Designing an antibody against an ARC6 IMS domain-containing protein

The target is an ARC6 IMS domain-containing protein from Calotrichaceae, and the sequence used here may be just one domain of it. The binding site lies mostly on beta strands, where acidic side chains sit beside hydrophobic and aromatic ones. The binder is an antibody Fv of 223 residues, made of a heavy and a light variable domain.

The target sequence is: MKAASIIETAEHPTNDQLCTIARTYILEEHARVGDRIYYWDNWNISVGANSSASEPTLDNDTYSWATTLSCDITNIEVSERNDIEQEYLVTVAADITVGSGSNSNLSETENQEIEYEKHVFFCYIKSIQGDYLVTSVEE

The starting design is: VH: EVQLVESGGGLIQPGGSLRLSCAASGFTFDRSLISWVRQAPGKGLEWVSVILGLGTINYADSVKGRFTISRDNSKNTLYLQMSSLRAEDTAVYYCARQENLGLAYWGQGTMVTVSS VL: DIQMTQSPFTLSASVGDRVTITCRASQSVFAFLNWYQQKPGKAPKLLIYAVDKLQSGVPSRFSGSESGTDFTLTISSLQPEDFATYYCQQSRRTPYTFGQGTKVEIK

The predicted pose of the binder on its target:
Amino acid sequence: MKAASIIETAEHPTNDQLCTIARTYILEEHARVGDRIYYWDNWNISVGANSSASEPTLDNDTYSWATTLSCDITNIEVSERNDIEQEYLVTVAADITVGSGSNSNLSETENQEIEYEKHVFFCYIKSIQGDYLVTSVEE
Amino acid sequence: EVQLVESGGGLIQPGGSLRLSCAASGFTFDRSLISWVRQAPGKGLEWVSVILGLGTINYADSVKGRFTISRDNSKNTLYLQMSSLRAEDTAVYYCARQENLGLAYWGQGTMVTVSS
Amino acid sequence: DIQMTQSPFTLSASVGDRVTITCRASQSVFAFLNWYQQKPGKAPKLLIYAVDKLQSGVPSRFSGSESGTDFTLTISSLQPEDFATYYCQQSRRTPYTFGQGTKVEIK
């Protein structure tokens, strides 16, 4: 689910509305808790990408993966408001746990390493044709 | 290569005015967070002012109403207009650019001396 | 405003010593805590950002940690080039306050 899009109104968004838009985007579009991303070492991958949300099916391929296991937002607040230009910055502090691993054969899928990361995300929100959208996330 | 070069420092009498410039190169200047930070001789660092990414301006209480930060994106230059200067404003003035959460790039500083 | 209180003000140490500098924030600063090194006549240099992340080019003997509102910079084995003044800074809310500094001197 995308960050909420709000039909443009005559009034400016509240801080709570902006934080909700940023929280939803970080959890659902940016961190994507539970989603596993697979990576190949194979330089011959014909699709032009070396990562995928789908587990590789090629025989005897060696690949790795990373999964965001949790994203605990420890602070979220609006750090800038420009109501004239309808631009907003929401700062999100999160503790993120990432599980990773690799397989020598396609038989192993369990995480082999757990990493604990502290992140700060700068979520820029703009009004675009009546909707308030996250237009970029920077770290 | 990121570079920040301060200029405009000098000797000024109390009550005077002075404009500092910070010429930036080697990065996208728009929306970059660049702070003014000062250090009085023999003293610690004091944050002075910033223009945040969406144009919000903040000042340290010690300089509010006397100092004005501004930027000219066409010249990649940050300014600090100082007025009603006092002896306690005597310091080396640095401009410093934020990357990630910290001030990762610093100029060499420009000295402002406020003295009779 | 968020106050940053460093201790000690001055620290005498020998090459090879483990050095620990502490910074206390008057309120929660979450991940918005940075450490700087400054040598006489030079601009400050960022060492650590976001509590424990090493800035590019900073030796691995430097590390950062936190416990609540107390933050620690550690130098695991002091080198001759590490004699300098160290500052913490919070970057959560303006004014982005610095600690008063800790001067590390040769014993």

Numbering runs sequentially along each chain and follows no antibody scheme. Residues marked heavy or light belong to the binder, as do all swaps. Every structure here is computed, and every outcome comes from comparing predicted interfaces, with nothing measured in the lab.

In the starting model, the CDR-H2 loop gathers around the target's E80, and heavy L101 rests on the target's V120 and F122. The light chain covers the neighbouring surface, including the target's N75, E77 and K118.

We begin with heavy R31A, which is predicted to reduce affinity for the target. The arginine, in CDR-H1, forms a salt bridge with the target's E87. Alanine has neither the charge nor the reach for that, and the candidate cannot be placed on the target with confidence, so its contacts are unknown. The lost charge pair is the likely cause.

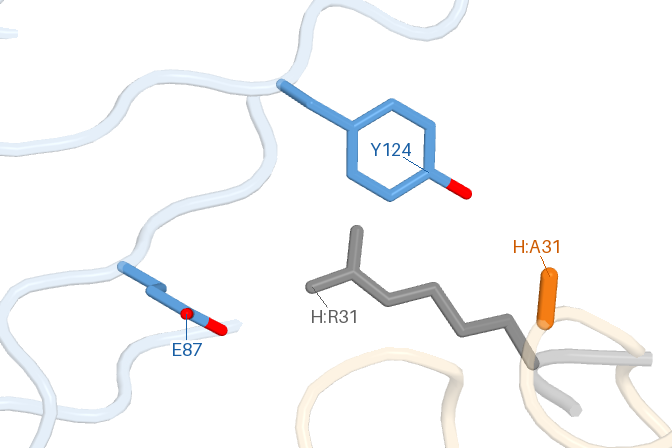
Heavy R31A beside the target's E87 and Y124, with the old side chain in gray, the new one in orange and target residues in blue. Throughout, dashed lines are the polar contacts of just the one model drawn; the discussion ignores those that don't recur across predictions.

Heavy L54K + L101Y, compared with the starting design, produces looser predicted binding. Heavy L54, in CDR-H2, nestles among the target's E80, E87, Y88, L89 and Y124, while heavy L101, in CDR-H3, covers V120 and F122. The candidate has no reliable binding position. Lysine may be costly to bury and tyrosine may be too large, but either swap could be responsible.

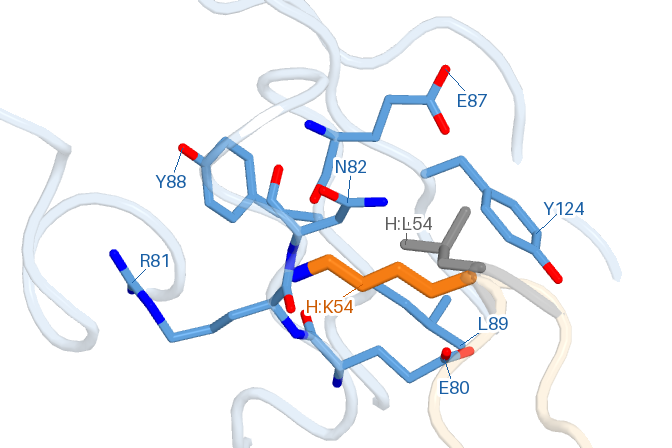
Heavy L54K laid onto the earlier design's pose, near the target's E80, E87, Y88, L89 and Y124.

With heavy L52R + N100D, the modelled complex seems more loosely bound. Heavy L52 lies against the target's E80, and heavy N100 only grazes F122 and E139. An arginine near E80 looks attractive on paper, yet it could crowd the loop, and an aspartate could repel E139. The prediction settles on no convincing arrangement, so both ideas remain guesses.

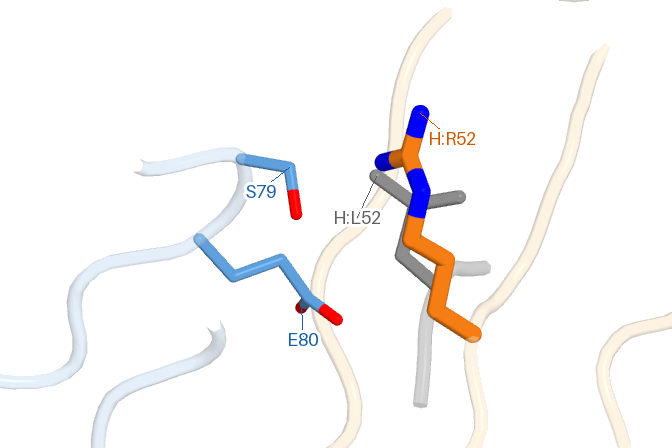
Heavy L52R laid onto the earlier design's pose, next to the target's S79 and E80.

Heavy L54H undermines the predicted interaction. This time the leucine is changed alone, and again it is unclear where the antibody would sit. Histidine is more polar than leucine, and it may be a poor match for the patch formed by the target's Y88, L89 and Y124.

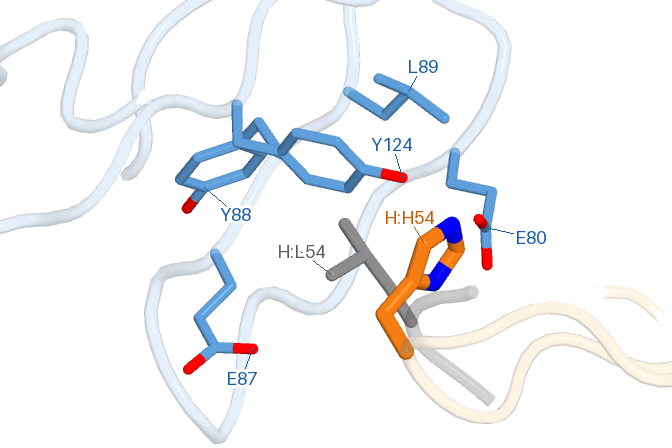
Heavy L54H laid onto the earlier design's pose, among the target's E80, E87, Y88, L89 and Y124.

Between the starting design and the light K53W candidate, the better predicted binder is the starting design. Light K53, in CDR-L2, donates a hydrogen bond to the backbone of the target's K118. A rigid tryptophan would struggle to reproduce a bond made from the tip of a flexible chain, though the candidate's placement is too uncertain to confirm this.

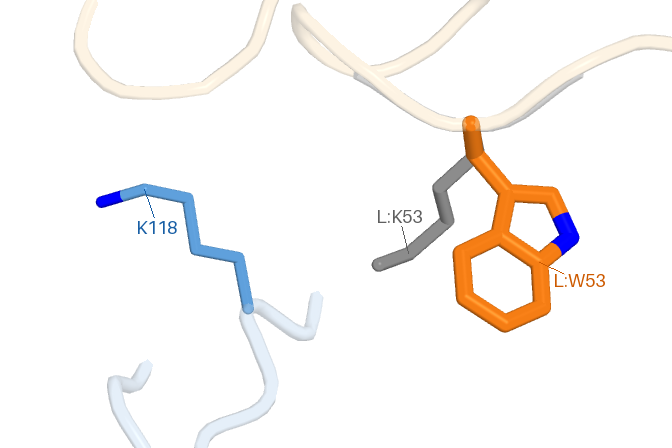
Light K53W laid onto the earlier design's pose, beside the target's K118.

The heavy L52Y swap is expected to lower affinity. The leucine's contact with the target's E80 gives way to a model with no dependable interface. Both replacements tried here, arginine and tyrosine, are larger than leucine, which suggests that space next to E80 is limited.

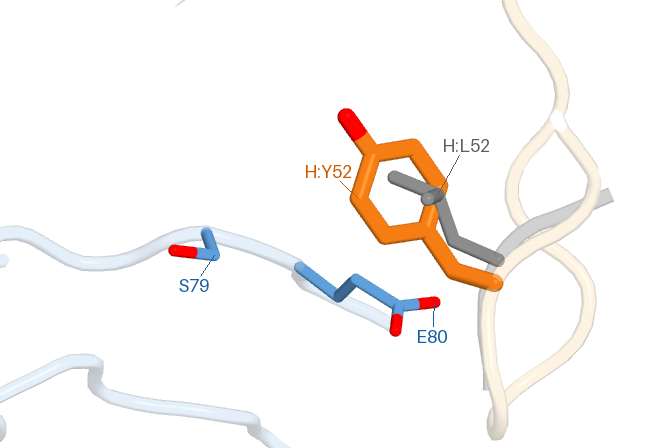
Heavy L52Y next to the target's S79 and E80.

Light R92L + R93E gives weaker computed binding than the starting design. Both arginines, in CDR-L3, form salt bridges with the target's E77. The swaps remove those positive charges and bring a negative one close to the glutamate, and the antibody no longer docks convincingly. Charge is a plausible explanation, although the share of each swap is unknown.

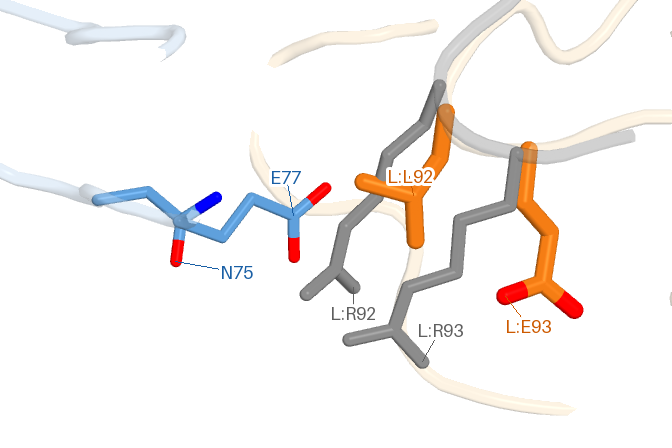
Light R92L + R93E near the target's N75 and E77.

With heavy G53R, the complex seems far more tightly bound in the prediction. Glycine offers only a backbone hydrogen bond to the target's E80. Arginine keeps that bond and lays its long side chain across L89 and F122, apparently filling space that was empty.

The surroundings shift too. Heavy R31 leaves the target's E87 for a salt bridge with E138, a hydrogen bond to S136 and contact with Y124, while light F32 loses touch with T91. This candidate becomes the best design so far, and heavy R53 is carried forward.

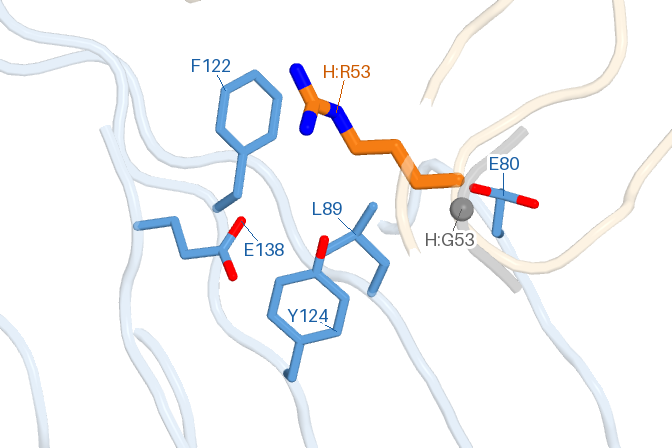
Heavy G53R with the target's E80, L89, F122, Y124 and E138.

Heavy T56S + light F30Y leaves the predicted interaction essentially undisturbed. At heavy 56, serine keeps the backbone hydrogen bond and close contact with the target's E80 but loses threonine's side-chain hydrogen bond. At light 30, in CDR-L1, tyrosine sits against T74 and N75 just as phenylalanine does. Both swaps look tolerated, unless their effects cancel, and neither is kept.

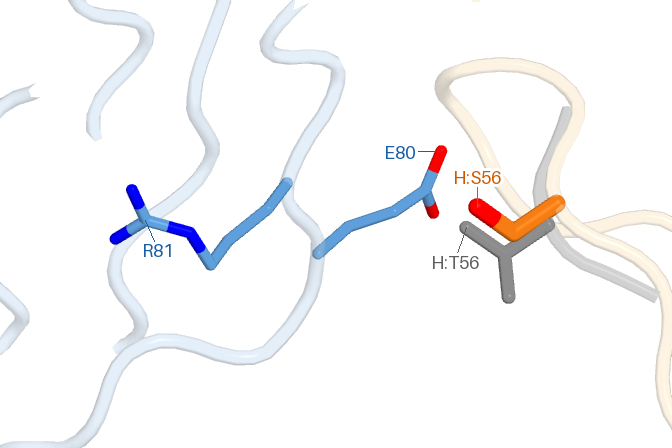
Heavy T56S beside the target's E80 and R81.

Of the best design so far and its light F30N variant, the former is predicted to bind better. Asparagine gains a hydrogen bond to the target's N75 but gives up the contact with T74, and light F32 returns to T91. Since tyrosine appears acceptable here, the position probably benefits more from a broad ring than from an added polar bond.

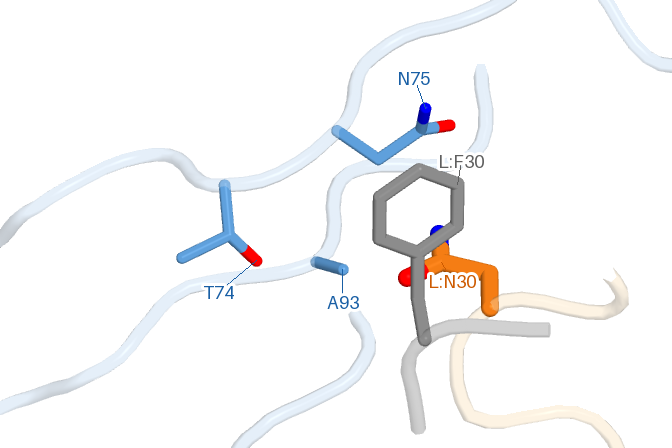
Light F30N near the target's T74, N75 and A93.

The heavy R53K swap is about neutral for predicted affinity. Lysine preserves the backbone bond to the target's E80 and the contacts with L89 and F122. It adds a salt bridge to E138, and light F32 again meets T91, without a clear net benefit. What seems to matter is the long, positively tipped chain that both residues share. Arginine stays.

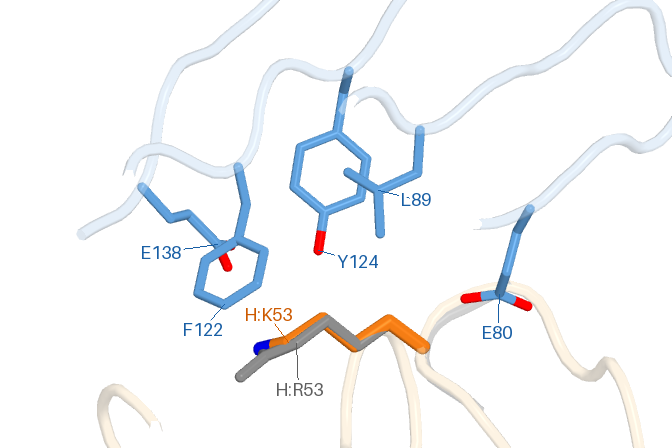
Heavy R53K with the target's E80, L89, F122, Y124 and E138.

Light R92W, set against the best design so far, yields looser modelled binding. Tryptophan leans on the target's N75 and E77 but cannot replace the salt bridge to E77. Elsewhere, light F32 regains T91, but light F30 loses T74 and heavy R31 loses its bonds to S136 and E138. With light R93 still present, the result suggests that position 92 matters in its own right.

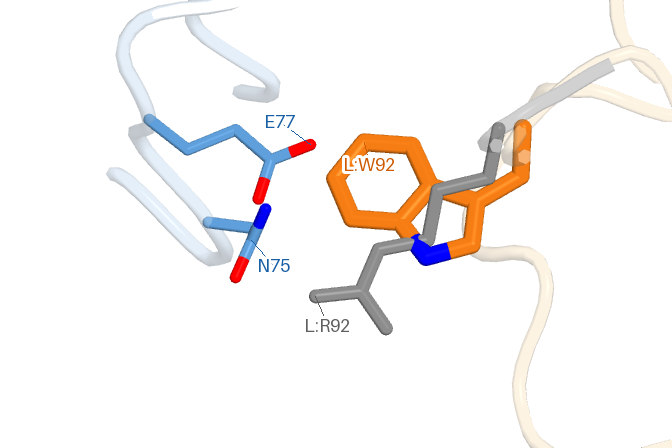
Light R92W beside the target's N75 and E77.

With heavy L54F + N100H, the computed complex seems more tightly bound. Phenylalanine retains the leucine's backbone bond and all its neighbours, and extends to the target's N82. Histidine turns asparagine's glancing contact into a firm one with E139, including a hydrogen bond to that residue's backbone.

Heavy R53 now touches and hydrogen bonds to the target's Y124, while heavy R31 leaves Y124, S136 and E138 to pair with E87 again. A larger nonpolar ring and a new polar anchor are both plausible contributors, and the credit cannot be divided. Both swaps join the best design so far.

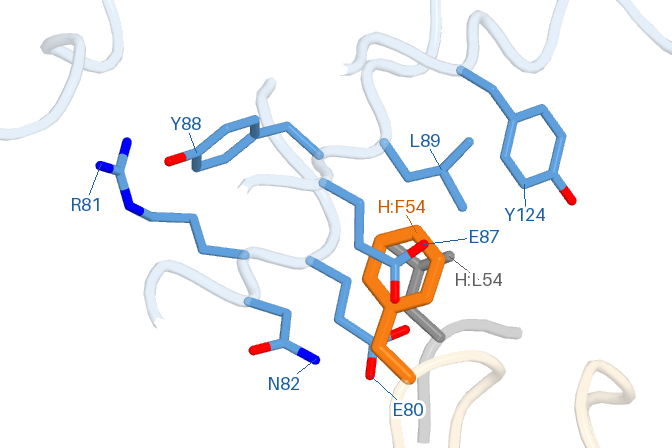
Heavy L54F among the target's E80, N82, E87, Y88, L89 and Y124.

Heavy H100F weakens the predicted interaction. Phenylalanine still lies against the target's E139, but it has no ring nitrogen to bond with the backbone there. Heavy R53 picks up contact with L89, and light F32 slips away from T91. Histidine's polar bond therefore seems to supply something that a ring alone does not, and histidine is retained.

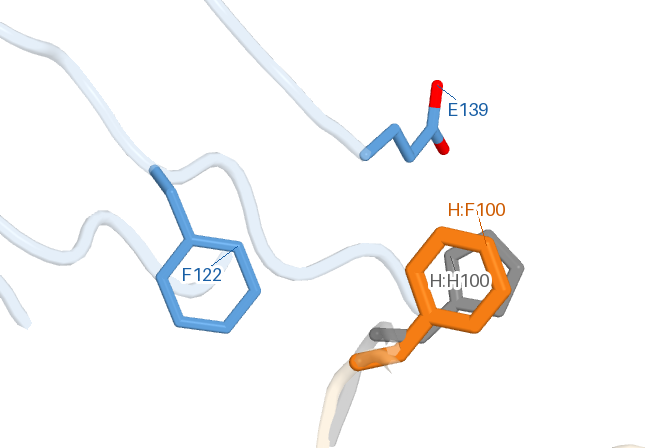
Heavy H100F near the target's F122 and E139.

Between the best design so far and the light F32Y candidate, the better predicted binder is the candidate. Phenylalanine, in CDR-L1, contacts the target's T91 and V120. Tyrosine keeps both, reaches A93 and N75, and forms a hydrogen bond with N75. Heavy R53 also gains contact with L89, while heavy L101 loses F122. The benefit probably comes from adding a polar bond without sacrificing the ring, a trade that light F30N could not avoid. The swap is kept.

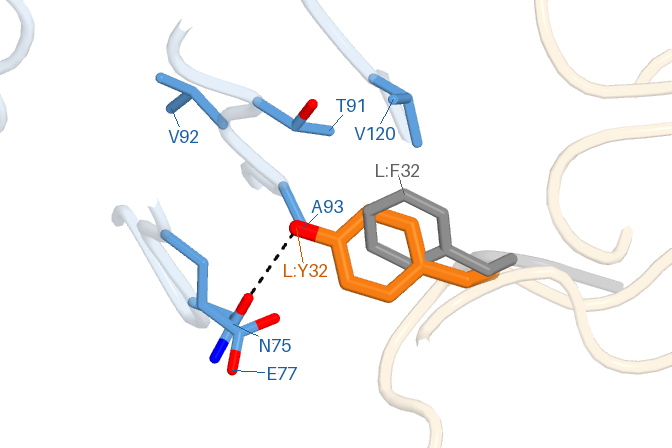
Light F32Y with the target's N75, E77, T91, V92, A93 and V120.

The best design overall carries heavy G53R + L54F + N100H and light F32Y. It is predicted to bind far better than the start, and its interface is modelled with confidence.

Its sequence is: VH: EVQLVESGGGLIQPGGSLRLSCAASGFTFDRSLISWVRQAPGKGLEWVSVILRFGTINYADSVKGRFTISRDNSKNTLYLQMSSLRAEDTAVYYCARQEHLGLAYWGQGTMVTVSS VL: DIQMTQSPFTLSASVGDRVTITCRASQSVFAYLNWYQQKPGKAPKLLIYAVDKLQSGVPSRFSGSESGTDFTLTISSLQPEDFATYYCQQSRRTPYTFGQGTKVEIK

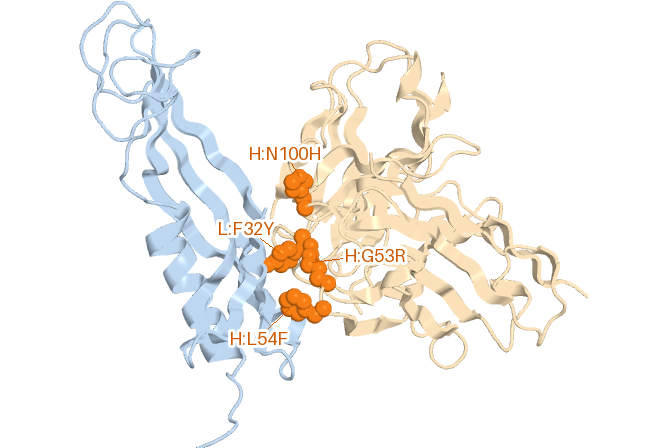
The whole final complex, with the target in pale blue, the binder in pale orange and the side chains that differ from the start as orange spheres.

On the heavy chain, the predictions favor a CDR-H2 loop whose backbone at positions 53 to 56 holds the target's E80. Around that anchor they prefer leucine at 52, a long basic side chain at 53, and a nonpolar one at 54 facing Y88, L89 and Y124. Phenylalanine at 54 does well in company with histidine at 100, which bonds to the backbone of E139. Heavy R31 supplies a charge partner for E87, and heavy L101 covers V120.

On the light chain, they favor an aromatic ring at 30 against the target's T74 and N75, tyrosine at 32 between N75 and V120, lysine at 53 for the backbone of K118, and arginines at 92 and 93 for E77. Framework residue light E66 also pairs with K118, though it is never varied.

The predictions argue against stripping the positive charges that face the target's glutamates, enlarging heavy 52, or putting a polar side chain at heavy 54. They also disfavor trading an existing salt bridge or hydrogen bond for aromatic bulk. The swaps they reward keep the bonds a position already makes and reach further across the target.